# Tuning an antibody against a DUF3022 protein

A glutamate sits in a short loop between strands of the target, a DUF3022 domain-containing protein from Burkholderiaceae. In the starting model, both chains of an antibody Fv converged on this acidic side chain, while a tyrosine and several arginines on the adjoining strands offered further contacts.

Target sequence: MIQTELEQRIEEIELALAGIFESPKAPRVSSYDEGARLFIQLSWVMESHRDTSLDARCIVTIAFTKPQISRYAALDTAQRRVFQERLSAWVRAAFSERQSPPELQGDCAVELAAHDGLFDVPPAPSSY

Starting antibody: VH: QVQLQESGPGLVKPSQTLSLTCSFSGFSSSTSSYRDGWIRQPSGKGLEWLAYIYPDGSTNYNPSLKSRLTISKDTSKNQVSLKITSVTAADTAVYFCARSKNPFFAYWGQGTLVTVSS VL: DIQMTQSTSSLSASVGDRVTITCRASQRASYNLAWYQQKPGKAVKLLIYYADILFSGVPSRFSGSGSGTDYTLTISSLQQEDFATYFCQQRRKIPYTFGQGTKLEIK

Computed backbone of the complex, before any changes:
């Protein structure tokens, strides 16, 4: 299934983000590519109902530049895990700060742009 | 209430440059998640995405038209503009501007017809 | 490029009917799909985004489904104001592409 190493690296980030928010129904994560930027989108249910049209849903969209994705891909396995944890923590904090209802979009929705500092991962520390 | 209004020349001669402007009202200017874009629809045909411009000013274009398109914005006037150079009859269409906070076009204008004719 | 195909170009129905409109992507869209409603002389309206999420202010009789290449829009009980052209759009990768539309006409 995996066609390129880049697709593998993107899937790693998707998987790391999939469970960062509690959801009574399975969260969805996907990516879309706009050429100069890659977007990773996470959607989850905050509050479920028997009538699913009443579900309270949130969406977070994270924008990455292509150079940022290349920096992540150049990290070794241990550094990529550190990045994934840093990204997850940053997304949680940024979402918490921006919980204002999105203008005219209905469900809560936040778009974030990944900053370059997230990718400044030091060499892996001594493991023990 | 939010509104988008396209403004354009109506009639343009072949080989000239088509210029369009979209004015936005009723939106929060503090939101950095908006993208603005242009879509067109030739008479009796499907919709064609032309361009996006992001809050930070970066741009994205339909590759088939990229060499002829320029999208720009004027934040102080809350406007987005599109230019199409070297127009032909194939550029005759209704032109829509649109704004998105999330990955899809959430708000559209009513469209403005542009006819390319001698 | 991802081509979007709506195999039915027009559909006749009566008020109260359940209507489904289908859209197929030439490659996986992975939920990156929206449904729009177009009426002559009016702004296009977003109905459904991310395959099945109802946009704010859209009546609950509209729903969407799909996750791979095959997507549907359903109107559970057709109303007079629902006679329009409906089209899908993928955002999986640029260029963003639209289906050719399905015109829903009163029978």
């Amino acid at each position: 299934m995996i066609q390129t190493e880049l697709e593998q690296r993107i899937e790693e980030i998707e998987l790391a983000l999939a469970g960062i928010f509690e959801s009574p129904k399975a969260p969805r994560v996907s990516s879309y590519d706009e050429g100069a930027r890659l977007f990773i989108q996470l959607s989850w249910v905050m509050e479920s109902h028997r009538d699913t049209s009443l579900d309270a849903r949130c969406i977070v969209t994270i924008a990455f530049t292509k150079p940022q994705i290349s920096r992540y891909a150049a990290l070794d396995t241990a550094q990529r895990r550190v990045f994934q944890e840093r990204l997850s923590a940053w997304v949680r904090a940024a979402f918490s700060e921006r919980q204002s209802p999105p203008e005219l979009q209905g469900d809560c929705a936040v778009e974030l742009a990944a900053h370059d500092g997230l990718f400044d991962v030091p060499p892996a520390p001594s493991s023990y | 209430q939010v509104q988008l209004q396209e403004s354009g020349p109506g009639l343009v001669k072949p080989s000239q440059t088509l210029s369009l402007t979209c004015s936005f009202s009723g939106f929060s200017s503090s939101t950095s998640s908006y993208r603005d874009g242009w879509i067109r629809q030739p008479s009796g045909k499907g919709l064609e995405w032309l361009a996006y411009i992001y809050p930070d000013g970066s741009t994205n274009y339909n590759p088939s038209l990229k060499s002829r398109l320029t999208i720009s914005k004027d934040t102080s006037k809350n406007q987005v503009s599109l230019k199409i150079t070297s127009v032909t009859a194939a550029d005759t269409a209704v032109y829509f501007c649109a704004r998105s906070k999330n990955p899809f076009f959430a708000y559209w204008g009513q469209g403005t017809l542009v006819t390319v004719s001698s | 490029d991802i081509q979007m195909t709506q195999s039915t170009s027009s559909l006749s129905a009566s008020v109260g009917d359940r209507v489904t409109i289908t859209c197929r992507a030439s490659q996986r869209a992975s939920y990156n799909l929206a449904w729009y409603q177009q009426k002559p002389g009016k702004a296009v309206k977003l109905l459904i985004y991310y395959a099945d999420i109802l946009f704010s202010g859209v009546p609950s009789r509209f729903s969407g489904s799909g996750s791979g290449t095959d997507y549907t829009l359903t109107i559970s009980s057709l109303q007079q104001e629902d006679f329009a052209t409906y089209f899908c759009q993928q955002r999986r990768k640029i260029p963003y592409t639209f289906g050719q539309g399905t015109k829903l006409e009163i029978k």

Antibody residues are marked HC (heavy chain) or LC (light chain), and unmarked residues, such as that glutamate, Glu34, belong to the target. Numbering runs sequentially along each chain and follows no antibody scheme. Every structure and binding verdict here came from computation, not experiment.

## Round 1: HC K101T and LC L33V

Pairing HC K101T with LC L33V left the design about level with the start by the score. In CDR-H3, HC Lys101 had only grazed Glu111, and the threonine grazed both Glu111 and Leu104. LC position 33, in CDR-L1, made no lasting target contact with either side chain. Elsewhere, HC Tyr52 settled against Glu34 without evident benefit. The starting antibody remained the best design so far.

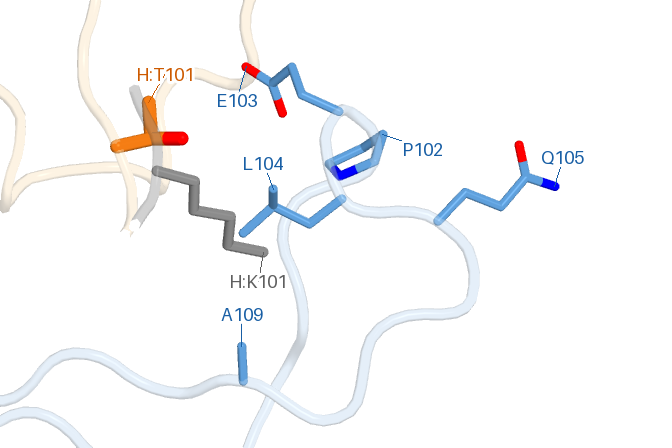
HC K101T is shown near target Pro102, Glu103, Leu104 and Gln105, with the old side chain gray, the new one orange and target residues blue. The close-ups each come from a single predicted structure, whose polar contacts are dashed; the text counts only contacts that most of the models share.

## Round 2: LC R92S

The single mutation LC R92S was computed to be strongly unfavorable and was dropped. In CDR-L3, LC Arg92 had hydrogen-bonded to both the side chain and backbone of Ser31, while its own backbone bonded to that of Asp33. With serine, the complex could not be modelled reliably. Serine can form the same backbone bond, so the likely problem was a side chain too short to reach Ser31.

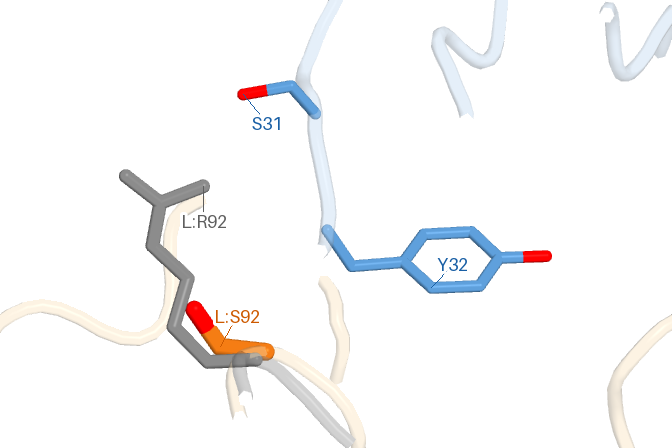
LC R92S is shown beside target Ser31 and Tyr32.

## Round 3: LC Y49L and LC F55Y

Together, LC Y49L and LC F55Y gave a design far inferior by the score. The framework residue LC Tyr49 had rested against Ile59, whereas LC Phe55 in CDR-L2 had no stable target contact. No dependable binding arrangement emerged for the variant. Losing the ring at LC position 49 may have disturbed local packing, but the mutations were not tested separately. Neither was kept.

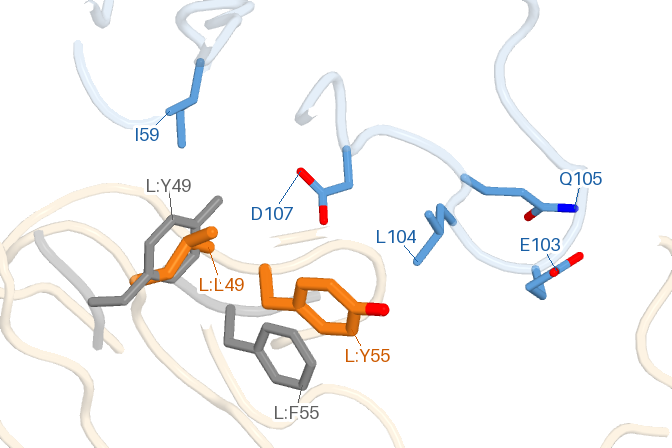
LC Y49L and LC F55Y appear with target Ile59, Glu103, Leu104, Gln105 and Asp107.

## Round 4: HC Y34F and HC Y107R

HC Y34F with HC Y107R was computed to be roughly neutral. HC position 34, in CDR-H1, had no steady partner before or after, and HC position 107, in CDR-H3, lost only a faint contact with Gln105. Meanwhile, Glu111 exchanged its salt bridge with HC Arg35 for a hydrogen bond and packing with HC Asn102, possibly an even trade. The starting design stayed in place.

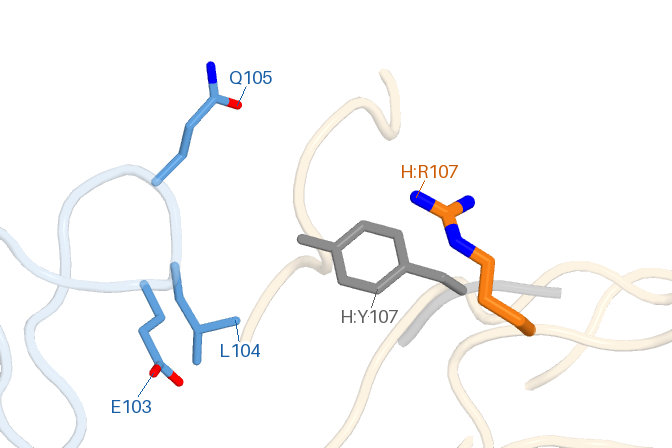
HC Y107R is drawn with target Glu103, Leu104 and Gln105.

## Round 5: HC K101D and LC R92K

Combining HC K101D with LC R92K produced a design superior by the score, and both mutations were carried forward. LC Lys92 preserved the arginine's hydrogen bonds to Ser31 and Asp33. Set beside the serine result, this suggested that the position suited a long, positively charged hydrogen-bond donor.

HC Asp101 placed a negative charge near Glu111, which the old lysine had barely reached. Like charges ordinarily repel, so the contacts did not explain the gain, and neither mutation could be credited alone.

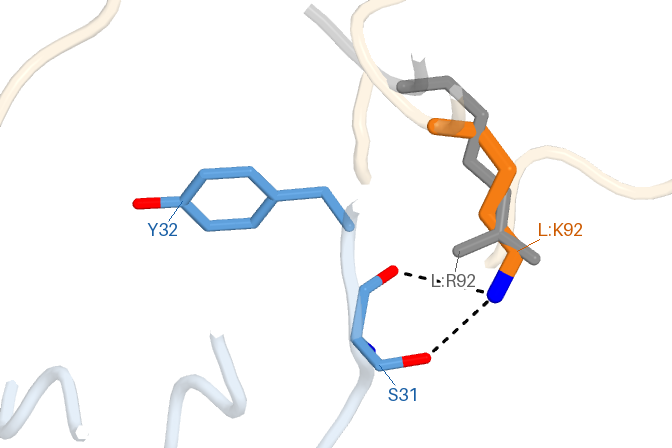
LC R92K is shown next to target Ser31 and Tyr32.

## Round 6: LC N32Q and LC I53D

The score hardly moved with LC N32Q and LC I53D. In CDR-L1, LC Asn32 had bonded to the Ser31 backbone and leaned on Tyr32. The longer glutamine hydrogen-bonded to Ser30 and Gln41 and lay against Ser30, Ser31 and Tyr32, while LC Tyr50 lost its bond to Ser30.

In CDR-L2, LC Asp53 formed a salt bridge with Arg57 in place of the isoleucine's packing against Arg57 and Ile59. The new polar contacts apparently only offset those they displaced, and the pair was set aside.

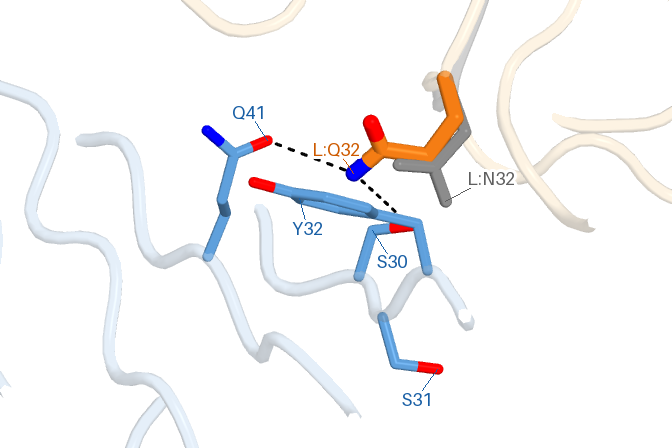
LC N32Q appears among target Ser30, Ser31, Tyr32 and Gln41.

## Round 7: HC Y52M

HC Y52M, in CDR-H2, scored about the same as the best design so far and was not adopted. The tyrosine had brushed Glu34, and the methionine found no regular partner. Elsewhere, HC Phe27 gained contact with Glu103, and HC Ser28 with Pro102 and Glu103, while light-chain packing against Gln41 and Ile59 was lost. These shifts may have cancelled out.

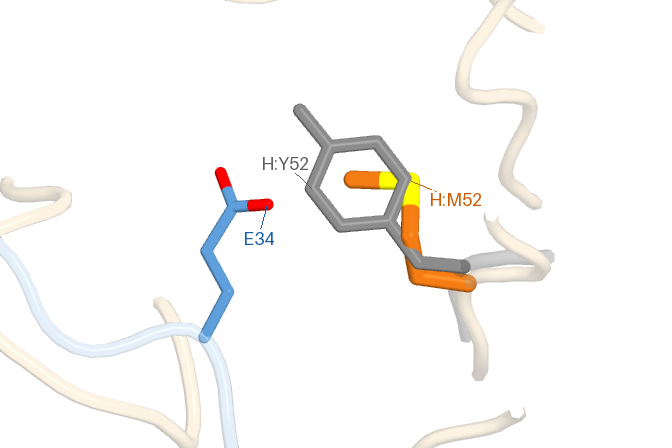
HC Y52M is shown with target Glu34.

## Round 8: HC Y54R and LC N32M

Introducing HC Y54R alongside LC N32M was computed to be unfavorable. HC Tyr54, in CDR-H2, had hydrogen-bonded to Glu34 and packed against it. Arginine made a salt bridge there and touched Phe39, but also brought its positive charge close to Arg37. LC Met32 lay against Ser30 and Tyr32 without the asparagine's bond to the Ser31 backbone.

Neighboring contacts shifted too, with added packing around Glu34 but LC Arg91 no longer resting on Tyr32. Charge repulsion and the lost hydrogen bond were both plausible costs. The pair was discarded.

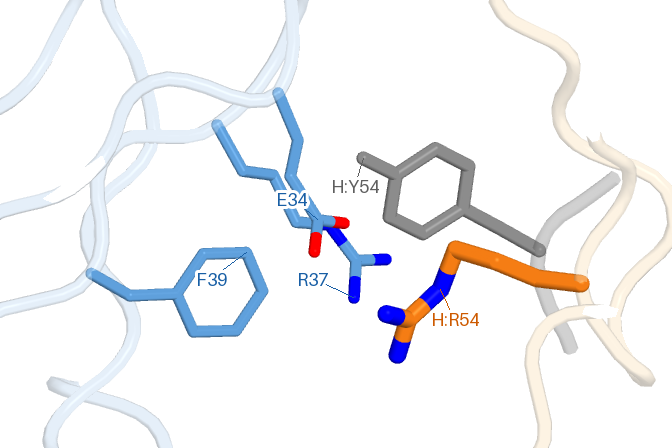
HC Y54R is drawn beside target Glu34, Arg37 and Phe39.

## Round 9: LC A29L and LC I94L

With LC A29L and LC I94L, the antibody was superior by the score and became the best design so far. LC Leu94, in CDR-L3, kept the isoleucine's backbone bond to Asp33 and its packing against Glu34. LC position 29, in CDR-L1, held no steady target contact in either form. LC Tyr50 and LC Ile53 even lost packing against Gln41 and Ile59, respectively. Subtle changes in loop shape may have helped, but the contacts gave no clear reason.

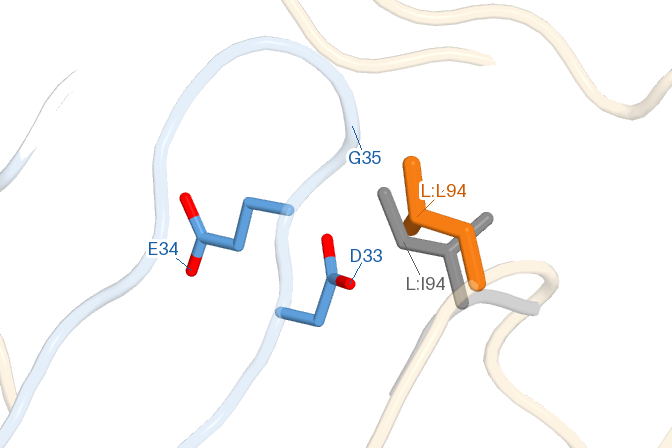
LC I94L is shown alongside target Asp33, Glu34 and Gly35.

## Round 10: HC S29L

HC S29L made little difference to the score and was not retained. Neither serine nor leucine engaged the target consistently from this CDR-H1 position, so the added hydrophobic surface presumably had nothing to bury itself against at the interface.

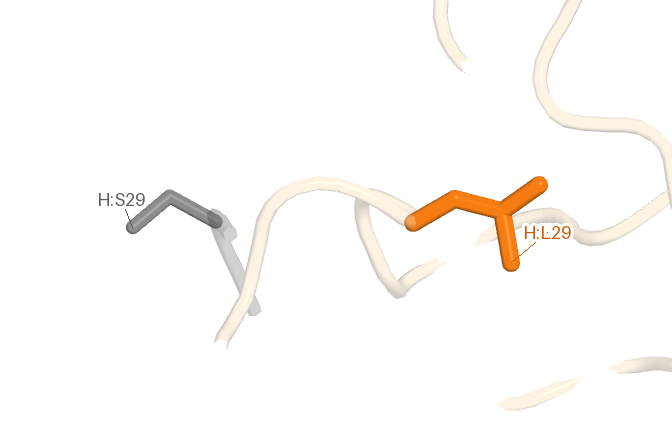
HC S29L is shown with the old binder laid onto the new pose and no target residue close enough to draw.

## Round 11: HC R35Y and LC K92V

The variant carrying HC R35Y and LC K92V was far inferior by the score and was rejected. HC Arg35, in CDR-H1, had packed against Glu34 and formed a salt bridge with it, while LC Lys92 had bonded to Ser31 and Asp33. The new complex was too uncertain to interpret. Tyrosine lacks the positive charge and valine's side chain cannot hydrogen-bond, so both attachment points may have weakened at once.

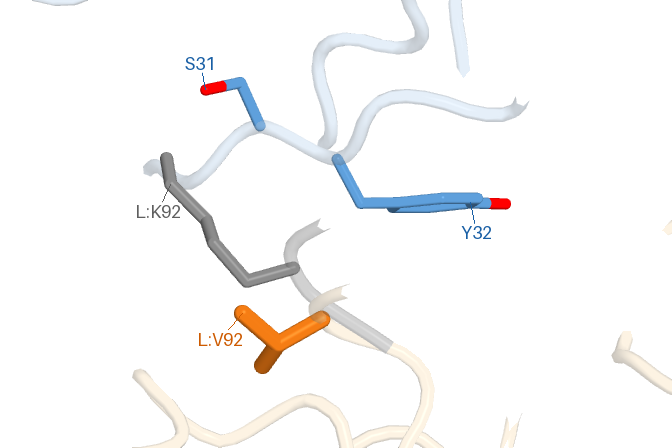
LC K92V appears with target Ser31 and Tyr32.

## Round 12: HC R35Y and HC N102K

HC R35Y, this time paired with HC N102K, was computed to be unfavorable, and neither was kept. HC Tyr35 only skimmed Glu34, leaving the salt bridge unreplaced. In CDR-H3, HC Lys102 gave up the asparagine's hydrogen bond to Tyr32 for marginal contact with Asp107 and Ala109. New light-chain contacts with Gln41 and Tyr32 evidently did not compensate.

Both variants containing HC R35Y lost ground, which implicated it without isolating it. The milder decline here hinted that LC K92V had added to the damage in round 11.

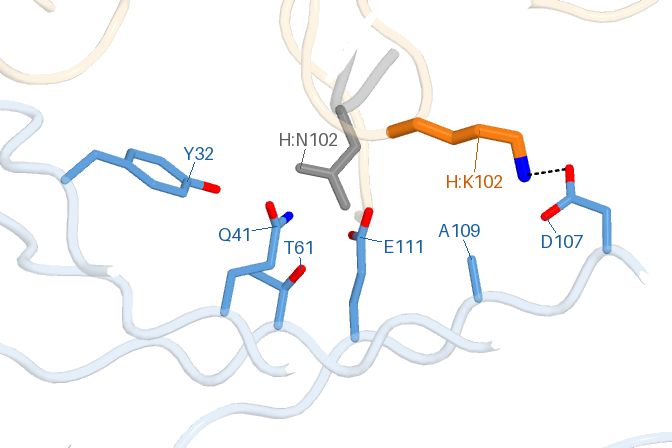
HC N102K is drawn with target Tyr32, Gln41, Thr61, Asp107, Ala109 and Glu111.

## Round 13: LC R91Y

On its own, LC R91Y was inferior by the score, so the arginine stayed. From CDR-L3, LC Arg91 had lain against Tyr32 and hydrogen-bonded to Gln41, and tyrosine preserved only the packing. LC Tyr50 also lost its backbone bond to Arg28, and LC Lys92 its bond to the Ser31 side chain, although LC Asn32 gained one to Ser30. A ring seemed unable to replace the arginine's role in this polar network.

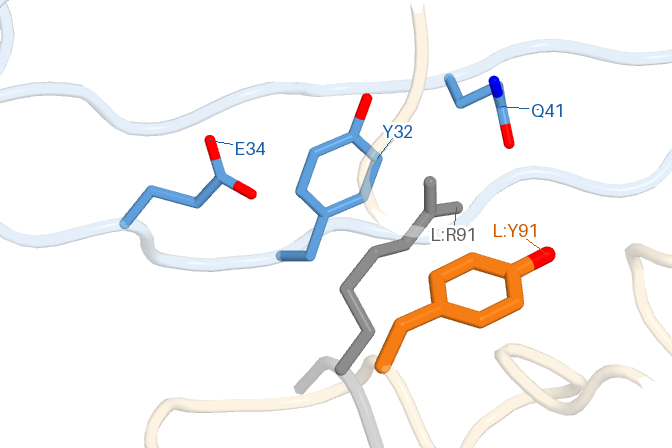
LC R91Y is shown among target Tyr32, Glu34 and Gln41.

## Round 14: HC F104W

The computed effect of HC F104W was essentially neutral, and it was left out. Neither aromatic side chain made sustained contact with the target from this CDR-H3 position. The larger ring appeared to be tolerated without adding to the interface.

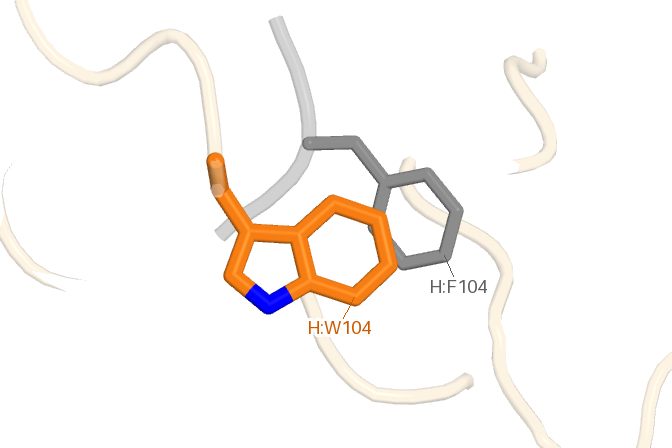
HC F104W is shown with no target residue near enough to draw.

## Round 15: HC S100T

HC S100T was computed to be favorable and joined the best design so far. Neither serine nor threonine had a persistent target contact at this CDR-H3 position, so direct contacts did not account for the result. Threonine's branched side chain might have steadied the loop, though that remained conjecture.

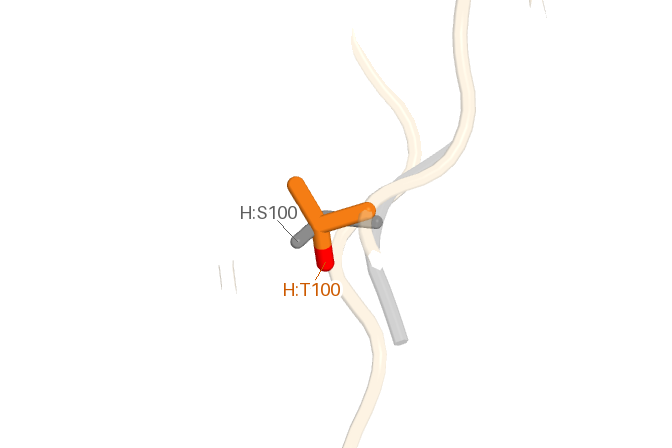
HC S100T appears without target residues, as none lies close enough to draw.

## Round 16: HC S33G and HC D101T

Adding HC S33G and HC D101T made the design inferior by the score, and both were dropped. The backbone of HC Ser33, in CDR-H1, had hydrogen-bonded to Glu111, which the glycine scarcely touched. HC Thr101 rested on Leu104, whereas the aspartate had no steady partner. HC Val2, HC Phe27 and HC Ser28 gained contacts with Glu103, while LC Tyr50 lost its backbone bond to Arg28. Glycine's flexibility may have loosened CDR-H1, but losing the aspartate could also have mattered.

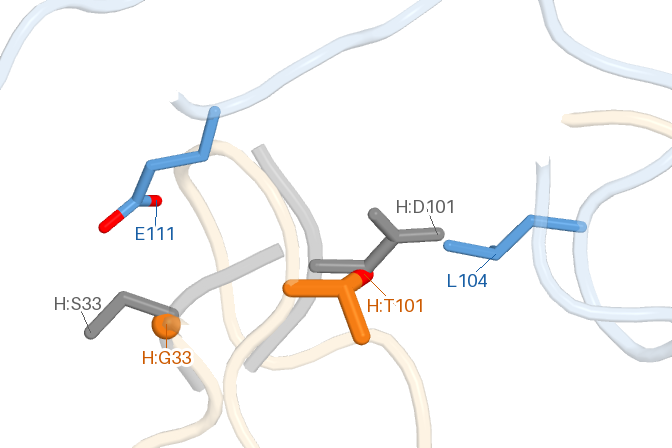
HC S33G and HC D101T are shown near target Leu104 and Glu111, with the old binder laid onto the new pose.

## The resulting design

The overall best design came from round 15 and carried HC S100T, HC K101D, LC A29L, LC R92K and LC I94L. It was far superior to the start by the score, and its interface was predicted with confidence.

Final antibody: VH: QVQLQESGPGLVKPSQTLSLTCSFSGFSSSTSSYRDGWIRQPSGKGLEWLAYIYPDGSTNYNPSLKSRLTISKDTSKNQVSLKITSVTAADTAVYFCARTDNPFFAYWGQGTLVTVSS VL: DIQMTQSTSSLSASVGDRVTITCRASQRLSYNLAWYQQKPGKAVKLLIYYADILFSGVPSRFSGSGSGTDYTLTISSLQQEDFATYFCQQRKKLPYTFGQGTKLEIK

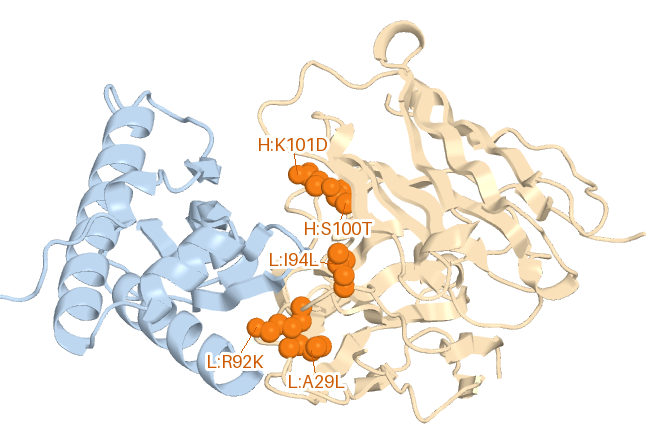
The whole final complex is shown with the target pale blue, the binder pale orange and side chains that differ from the start as orange spheres.

## What this target wants from a binder

The predictions favored surrounding Glu34 with a positive charge and hydrogen-bond donors. HC Arg35 supplied the salt bridge, and HC Tyr52, HC Tyr54 and LC Tyr96 supplied hydrogen bonds, although HC Tyr52 had been replaceable earlier. HC Asn60 bonded to the glutamate's backbone, and LC Leu94 provided aliphatic packing. The target's arginines took acidic and aromatic partners: HC Asp56 and HC Tyr54 at Arg37, and LC Asp52, LC Tyr31 and LC Tyr50 at Arg28. Those aspartates were never varied.

Along the strand from Ser31 to Asp33, the predictions favored long, basic side chains: lysine or arginine at LC position 92 to reach Ser31, and arginine at LC position 91 to engage both Tyr32 and nearby Gln41. Away from direct contact, threonine was preferred to serine at HC position 100.

The clearest things to avoid were a short side chain at LC position 92 and tyrosine at LC position 91. Paired mutations also cautioned against removing HC Arg35 or LC Tyr49, placing a positive charge beside Arg37, or putting glycine at HC position 33. New contacts alone did not ensure better predicted binding, and the computed gains came from changes that left the central polar network intact.